# Designing a nanobody against a nitrite reductase small subunit

The target is the small subunit of assimilatory nitrite reductase [NAD(P)H] from Planctomycetota.

Target sequence: MSDSQANTNEPPETPANADEGDWLLAARITDDRPASDGKVKTISRQQIDAGEDFAIEVLLADRVIAVFRHAGSWYAIDGMCSHQGGPLADGVVRDGCVTCPWHGWQYDLATGIQLINRQPLQESFLIRQLADRIEIRLT

Starting nanobody, numbered sequentially along the chain: QVQLQESGGGLVQPGGSLRLSCAASGTIPKNGEMGWYRQAPGKERELVASIGNPNSLIYAESVEGRFTISRDNVKNTLYLQMNSLKPEDTAMYYCRDGRSGSWGQGTQVTVSS

Co-folded model of the target and the binder:
């Protein structure tokens, strides 16, 4: 039985598969100079604690994902710009939106919606910060 | 101004579950941060979990894998599902709206061994 709590007045935003998805390790959080685990990116706890904005590109299950820390929140979206594949992790972030460095297409970080045509062109993913790591859940 | 009201606390045995609710009066911005905090007697208030948008979650190490934060934007309600409760989870639990800095009145959770 794959279920949420069947006997509650639960809102529909927690479907049965929302808690059953695989969380993948996207990056480790370290206090000092990290000992890299080879393919896994690391993020400084000091950057997180200082409230710094930054972005990294990660490869998860053969997908390029752009991970952003912006204004105290995490975001994960498809890292290849839907226009022509530009690297969104290298884009300029302002006011919750990223601008692709190639041709200037802009996307909302939380939703992946392109700002001009308002279509959901970049898939967005659940992301969570745990004590020593960042994890992302792909669809 | 956002007013917050928690509910769902109570007395439960170790290993039990509770679901906390935080009803907000007014509109909660979709990208606004909300969170659950707790304060045990003699300790400072600490973050338990927060949600900055539907896709951005933060959990304290002590609750990792046991608690789940969620939000219903239609009902303007923040939830905390608490499973596998331990005596160490005994505390007053508070809902917070990060933009306004408003706190709820709190709901007591007591896990009695």
């Amino acid at each position: 039985m794959s279920d949420s709590q069947a006997n509650t007045n639960e809102p529909p935003e927690t479907p049965a598969n929302a808690d059953e998805g695989d969380w993948l390790l996207a990056a480790r959080i370290t206090d000092d100079r990290p000992a890299s685990d080879g393919k896994v990116k690391t993020i400084s706890r000091q950057q997180i604690d200082a409230g710094e904005d930054f972005a990294i590109e990660v490869l998860l299950a053969d997908r390029v994902i752009a991970v952003f820390r912006h204004a105290g929140s995490w975001y994960a979206i498809d890292g290849m710009c839907s226009h022509q594949g530009g690297p969104l992790a290298d884009g300029v972030v302002r006011d919750g939106c990223v601008t692709c460095p190639w041709h200037g297409w802009q996307y909302d970080l939380a939703t992946g919606i392109q700002l001009i045509n308002r279509q959901p062109l970049q898939e967005s993913f659940l992301i969570r910060q745990l004590a020593d790591r960042i994890e992302i859940r792909l669809t | 101004q956002v007013q917050l009201q928690e509910s769902g606390g109570g007395l439960v045995q170790p290993g039990g579950s509770l679901r906390l609710s935080c009803a907000a009066s007014g509109t909660i911005p979709k990208n606004g941060e909300m969170g659950w905090y707790r304060q045990a007697p003699g300790k400072e208030r600490e973050l338990v979990a927060s949600i900055g948008n539907p896709n951005s979650l933060i959990y304290a190490e002590s609750v990792e894998g046991r608690f789940t934060i969620s939000r219903d934007n239609v009902k303007n309600t923040l939830y905390l599902q608490m499973n596998s409760l331990k005596p160490e989870d005994t505390a007053m639990y508070y809902c917070r709206d990060g933009r306004s800095g408003s706190w709820g009145q709190g709901t007591q959770v007591t896990v009695s061994s």

All structures and binding effects here are model predictions, so experiments could tell a different story.

## CDR2 and the target strand

The first step combines three swaps in the nanobody's CDR2: N53->W, S56->M and L57->T. N53 rests against target Y75 and A110, and S56 touches target W74 and hydrogen-bonds to its backbone. L57 leans on target R128 while pairing, backbone to backbone, with I127 and Q129. The trio is predicted to reduce affinity. The variant has no reliable docked position, and no single swap can be blamed.

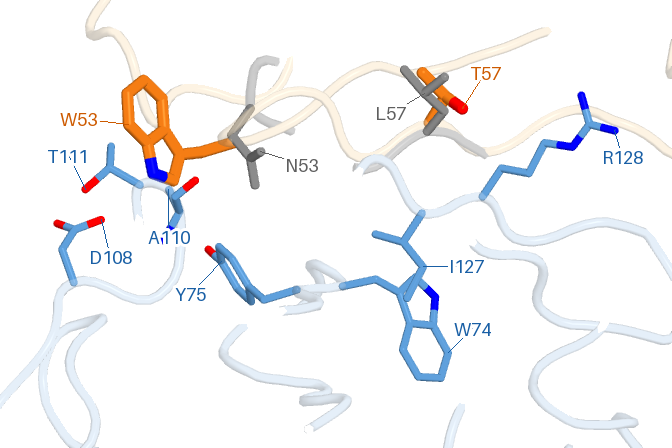
N53->W and L57->T overlaid on the parent's pose near target W74, Y75, A110 and R128, with old side chains gray, new ones orange and target residues blue. Each close-up shows one of several predicted models, with close polar atoms joined by dashes; the description keeps to bonds found in a majority of the models.

Next comes Y59->Q. This CDR2 tyrosine shares a backbone hydrogen bond with target Q129 and lies against L130. The variant is expected to fall short of the parent sequence in binding. Its placement is uncertain, perhaps because glutamine lacks the broad ring that covers the target's leucine.

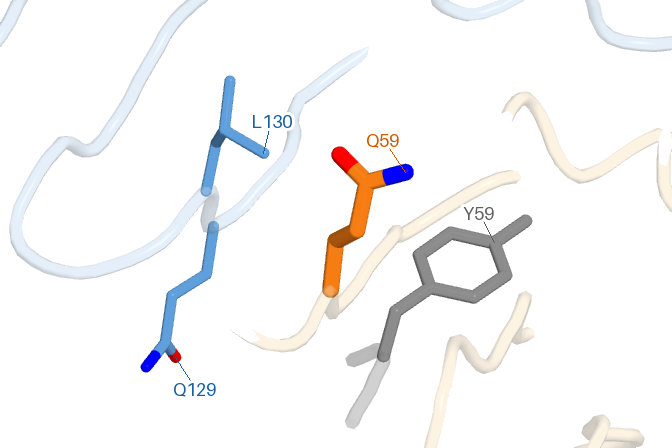
Y59->Q beside target Q129 and L130.

One position back, I58->V trims a side chain that contacts target Q129. Predicted binding holds, and the parent sequence stays. The pose moves, separating binder D72 from the like-charged target E13, but valine still reaches Q129. Isoleucine's extra carbon seems dispensable.

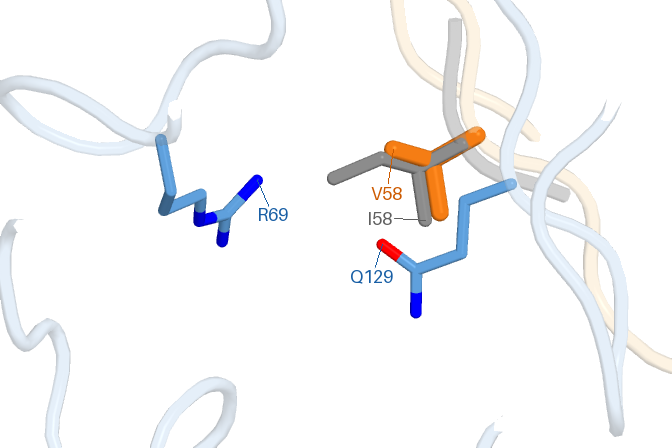
I58->V with target R69 and Q129.

P54->Y replaces a CDR2 proline that only grazes target L126. The notable effect is weaker predicted binding. No dependable complex emerges. Proline may help shape the loop, or tyrosine may be too bulky here.

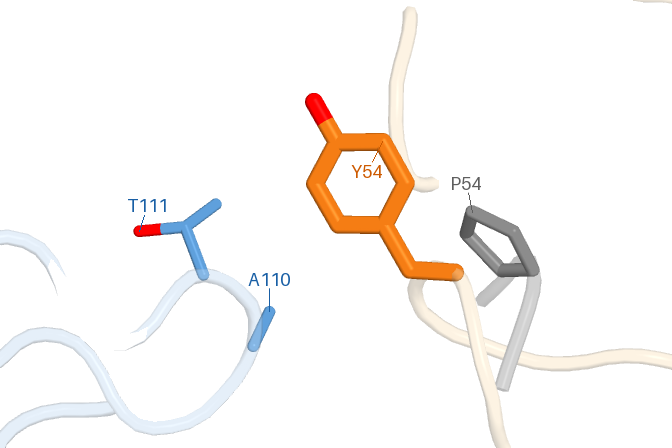
P54->Y near target A110 and T111.

I58->E puts a charge on the side chain that meets target Q129. Introduce it and the model gives a decline in binding, with no trustworthy pose. Unlike valine, glutamate gives up the nonpolar, beta-branched character that probably suits this position.

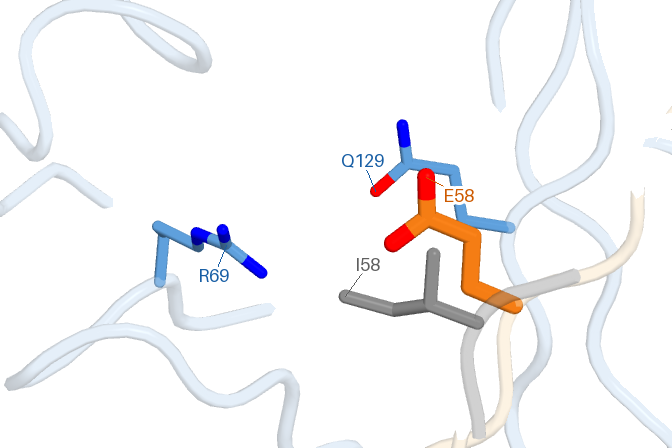
I58->E with target R69 and Q129.

## CDR1 and the length of CDR2

G32->N alters a CDR1 residue with no lasting hold on the target. The computed change in binding is essentially none, so the swap is not kept. The pose shifts, but asparagine finds no stable partner either.

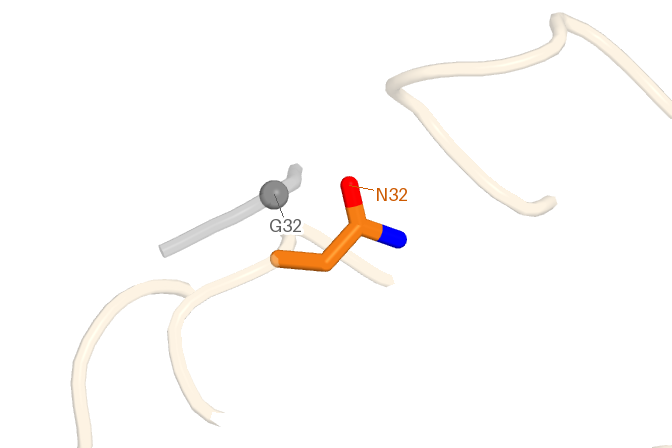
G32->N, with no target residue near enough to show.

The next step makes N55->S, S56->V and I58->Q together. Binder N55 is well connected: it hydrogen-bonds to target S124 and the A110 backbone, nestles against F125 and L126, and pairs its own backbone with I127. S56 meets target W74, and I58 meets Q129. The model classes the set as affinity-reducing and cannot place the variant with confidence. Shortening N55 could break its side-chain bonds, though the other swaps may matter as much.

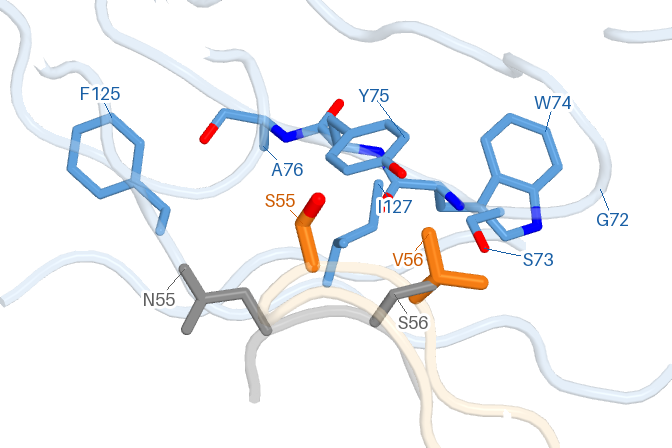
N55->S and S56->V overlaid on the parent's pose, near target W74, Y75, F125 and I127.

L57->A cuts back the leucine that leans on target R128 and pairs its backbone with I127 and Q129. This variant is expected to surpass the parent sequence in binding, and it becomes the new parent. Alanine loses the R128 contact but keeps the backbone pairing. In the adjusted pose, binder E64 gains a hydrogen bond to the target A131 backbone, and binder D72 no longer sits by target E13. The backbone seems to do the real work at 57, and a smaller side chain may let the two strands settle together.

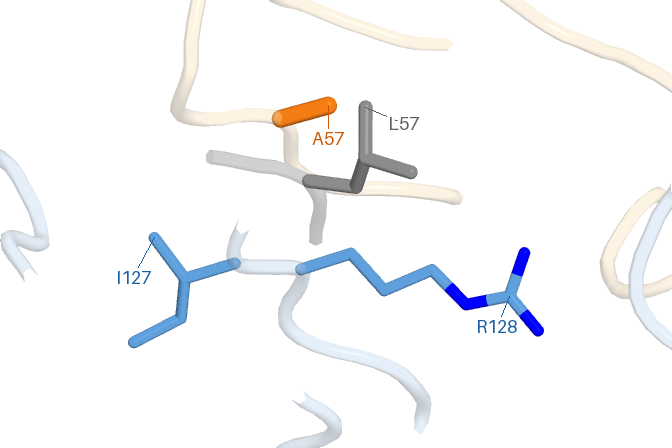
L57->A beside target I127 and R128.

Back in CDR1, P29->S changes a residue that makes no consistent target contact. Modelled binding stays about level, and the swap is set aside. The pose moves, but serine is also unengaged, which likely explains the indifference.

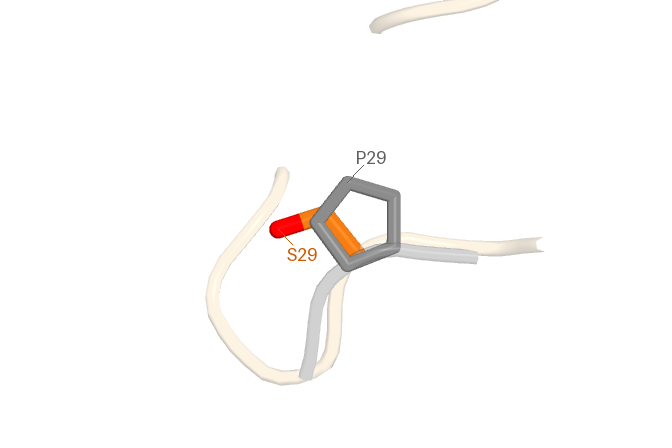
P29->S, with the old binder overlaid on the new pose and no target residue close enough to draw.

## CDR2 side chains along the strand

Y59->N replaces a tyrosine that now lies against both target R128 and L130, alongside its backbone bond to Q129. What stands out is a severe loss of predicted binding. The model finds no convincing arrangement. As with glutamine, a small amide probably cannot replace the ring's packing surface.

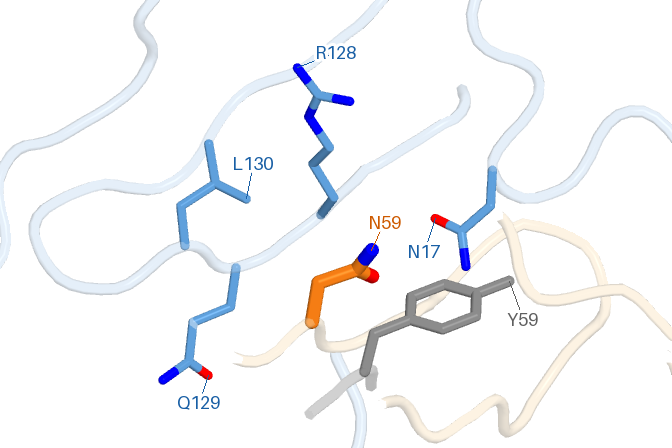
Y59->N among target N17, R128, Q129 and L130.

S56->G, A57->L and I58->K change three neighbors at once. They remove the serine side chain at target W74, restore leucine where the backbone pairs with I127 and Q129, and put a positive charge where isoleucine touches Q129. The result is a steep decline in computed binding, without a credible pose. Undoing the helpful alanine plausibly contributes, but the three effects cannot be separated.

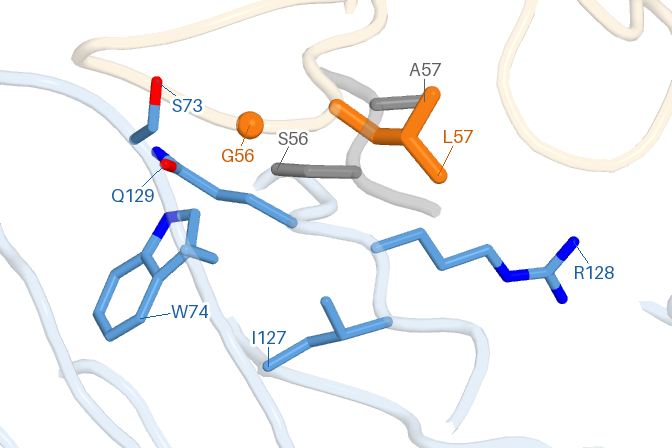
A57->L and S56->G overlaid on the parent's pose, near target S73, W74, I127, R128 and Q129.

N55->W swaps out the asparagine that bonds to target A110, S124 and I127 and fits against F125 and L126. The predicted change in binding is a large decrease. The complex is no longer well defined. Tryptophan probably overfills the site and cannot reproduce the amide's hydrogen bonds.

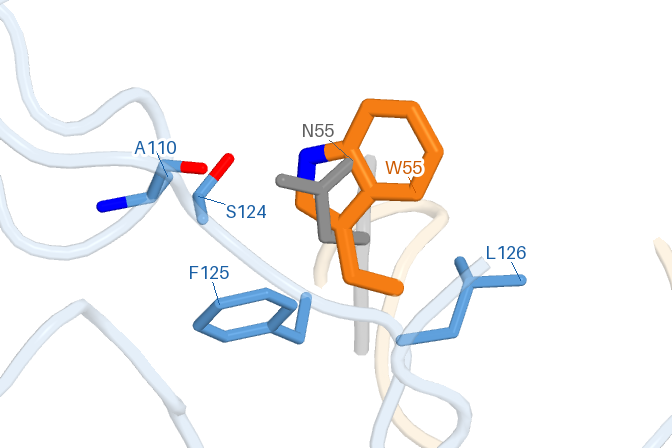
N55->W with target A110, S124, F125 and L126.

P54->V, A57->S and Y59->W arrive together. P54 brushes target L126, A57 pairs with the I127 and Q129 backbone, and Y59 covers R128 and L130. The combination is modelled as strongly affinity-reducing, and its docking is unresolved. An altered loop shape or an oversized ring could be responsible, but this step cannot say whether tryptophan alone would fit at 59.

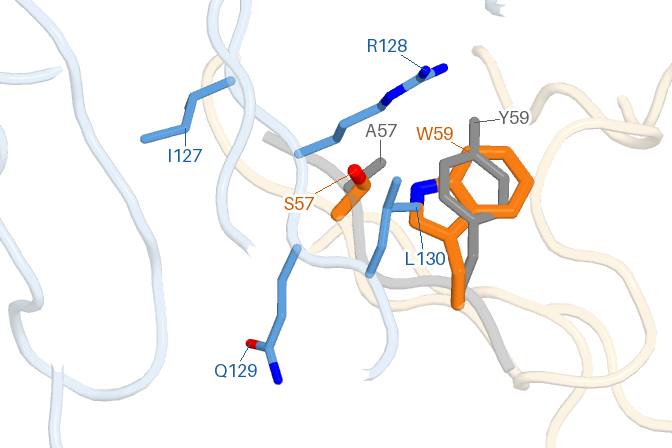
Y59->W and A57->S overlaid on the parent's pose, along target I127, R128, Q129 and L130.

## Position 58 and the edges of the interface

This step joins P29->S, I58->V and the CDR3 swap R99->K. Of the old residues, only I58 has a steady target contact, with Q129. The variant is expected to bind better than the parent sequence, and all three swaps carry forward. V58 keeps its contact, while S29 and K99 remain unengaged. The pose shifts, and the backbone of binder P54 gains a hydrogen bond to target N17. The first two swaps were each neutral alone and R99->K has no solo test, so the credit belongs to the combination.

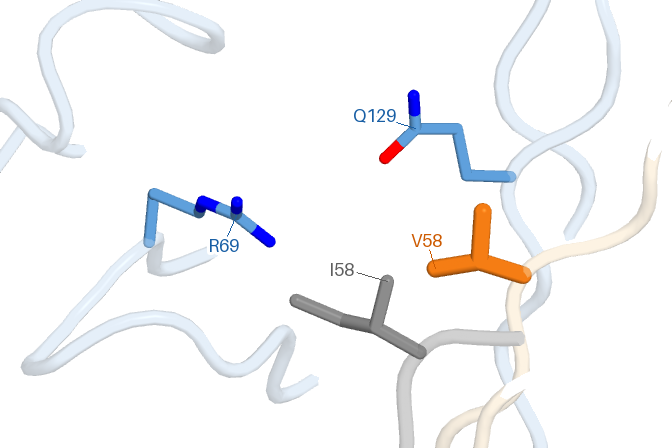
I58->V with target R69 and Q129.

I51->Q changes a residue at the start of CDR2 that makes only glancing contact with target N17. Predicted binding improves greatly, and this becomes the parent sequence. Yet Q51 has no stable target contact. As the pose shifts, the hydrogen bonds from binder P54 to target N17 and from binder S56 to target W74 disappear, and binder E64 approaches the like-charged target D132. These contacts do not explain the gain, which may come indirectly from how CDR2 is held.

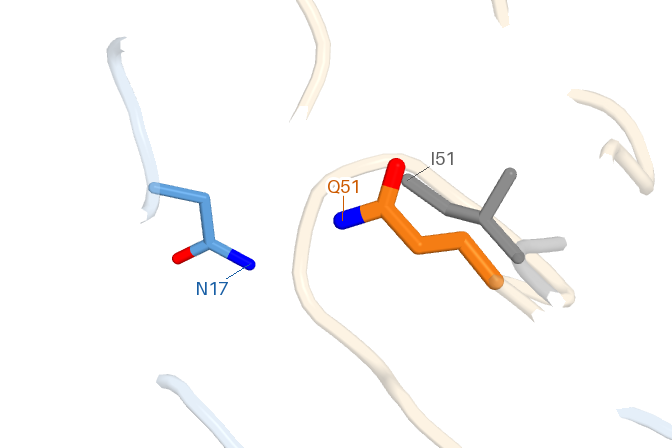
I51->Q near target N17.

V58->N puts a polar side chain of similar size in place of the valine against target Q129. The effect to note is sharply impaired binding in the model. Asparagine still touches Q129 in a shifted pose, so contact alone is evidently not enough. As with glutamate, the loss may reflect a need for a nonpolar, beta-branched residue that favors an extended backbone.

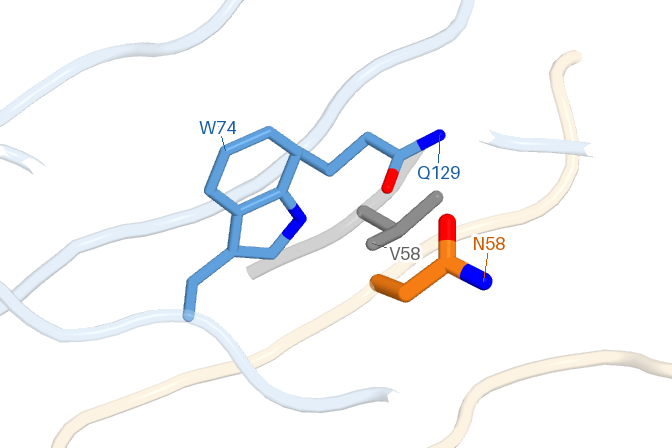
V58->N with target W74 and Q129.

## The whole interface

The best design carries P29->S, I51->Q, L57->A, I58->V and R99->K. It is predicted to bind far better than the start, with a confidently modelled interface.

Final nanobody: QVQLQESGGGLVQPGGSLRLSCAASGTISKNGEMGWYRQAPGKERELVASQGNPNSAVYAESVEGRFTISRDNVKNTLYLQMNSLKPEDTAMYYCRDGKSGSWGQGTQVTVSS

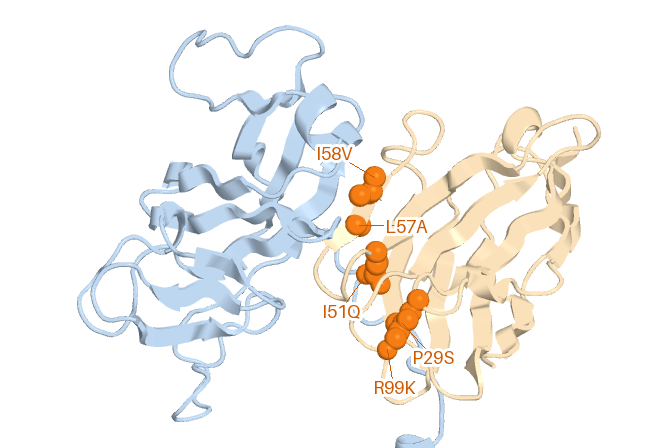
The final complex, with the target pale blue, the binder pale orange and side chains that differ from the start as orange spheres.

The predictions favor a CDR2 that pairs with the target's strand, using the backbones of binder N55, A57 and Y59 to bond with target I127 and Q129. Along that stretch, they favor asparagine at 55 to reach the target A110 backbone, a small alanine at 57, valine or isoleucine at 58, and tyrosine at 59 to cover target R128 and L130. Glutamine is preferred to isoleucine at 51, for reasons that remain unclear.

Around this core, binder N53 hydrogen-bonds to target S73 and W74 and rests on Y75, while S56 touches W74. The framework helps too: E61 and E64 meet target A131, E64 forms a salt bridge with R133, T68 bonds to E20, and S70 contacts N17. None of these binder positions is tested alone.

The model argues against large aromatics at 54 or 55, polar or charged residues at 58, and amides in place of the ring at 59.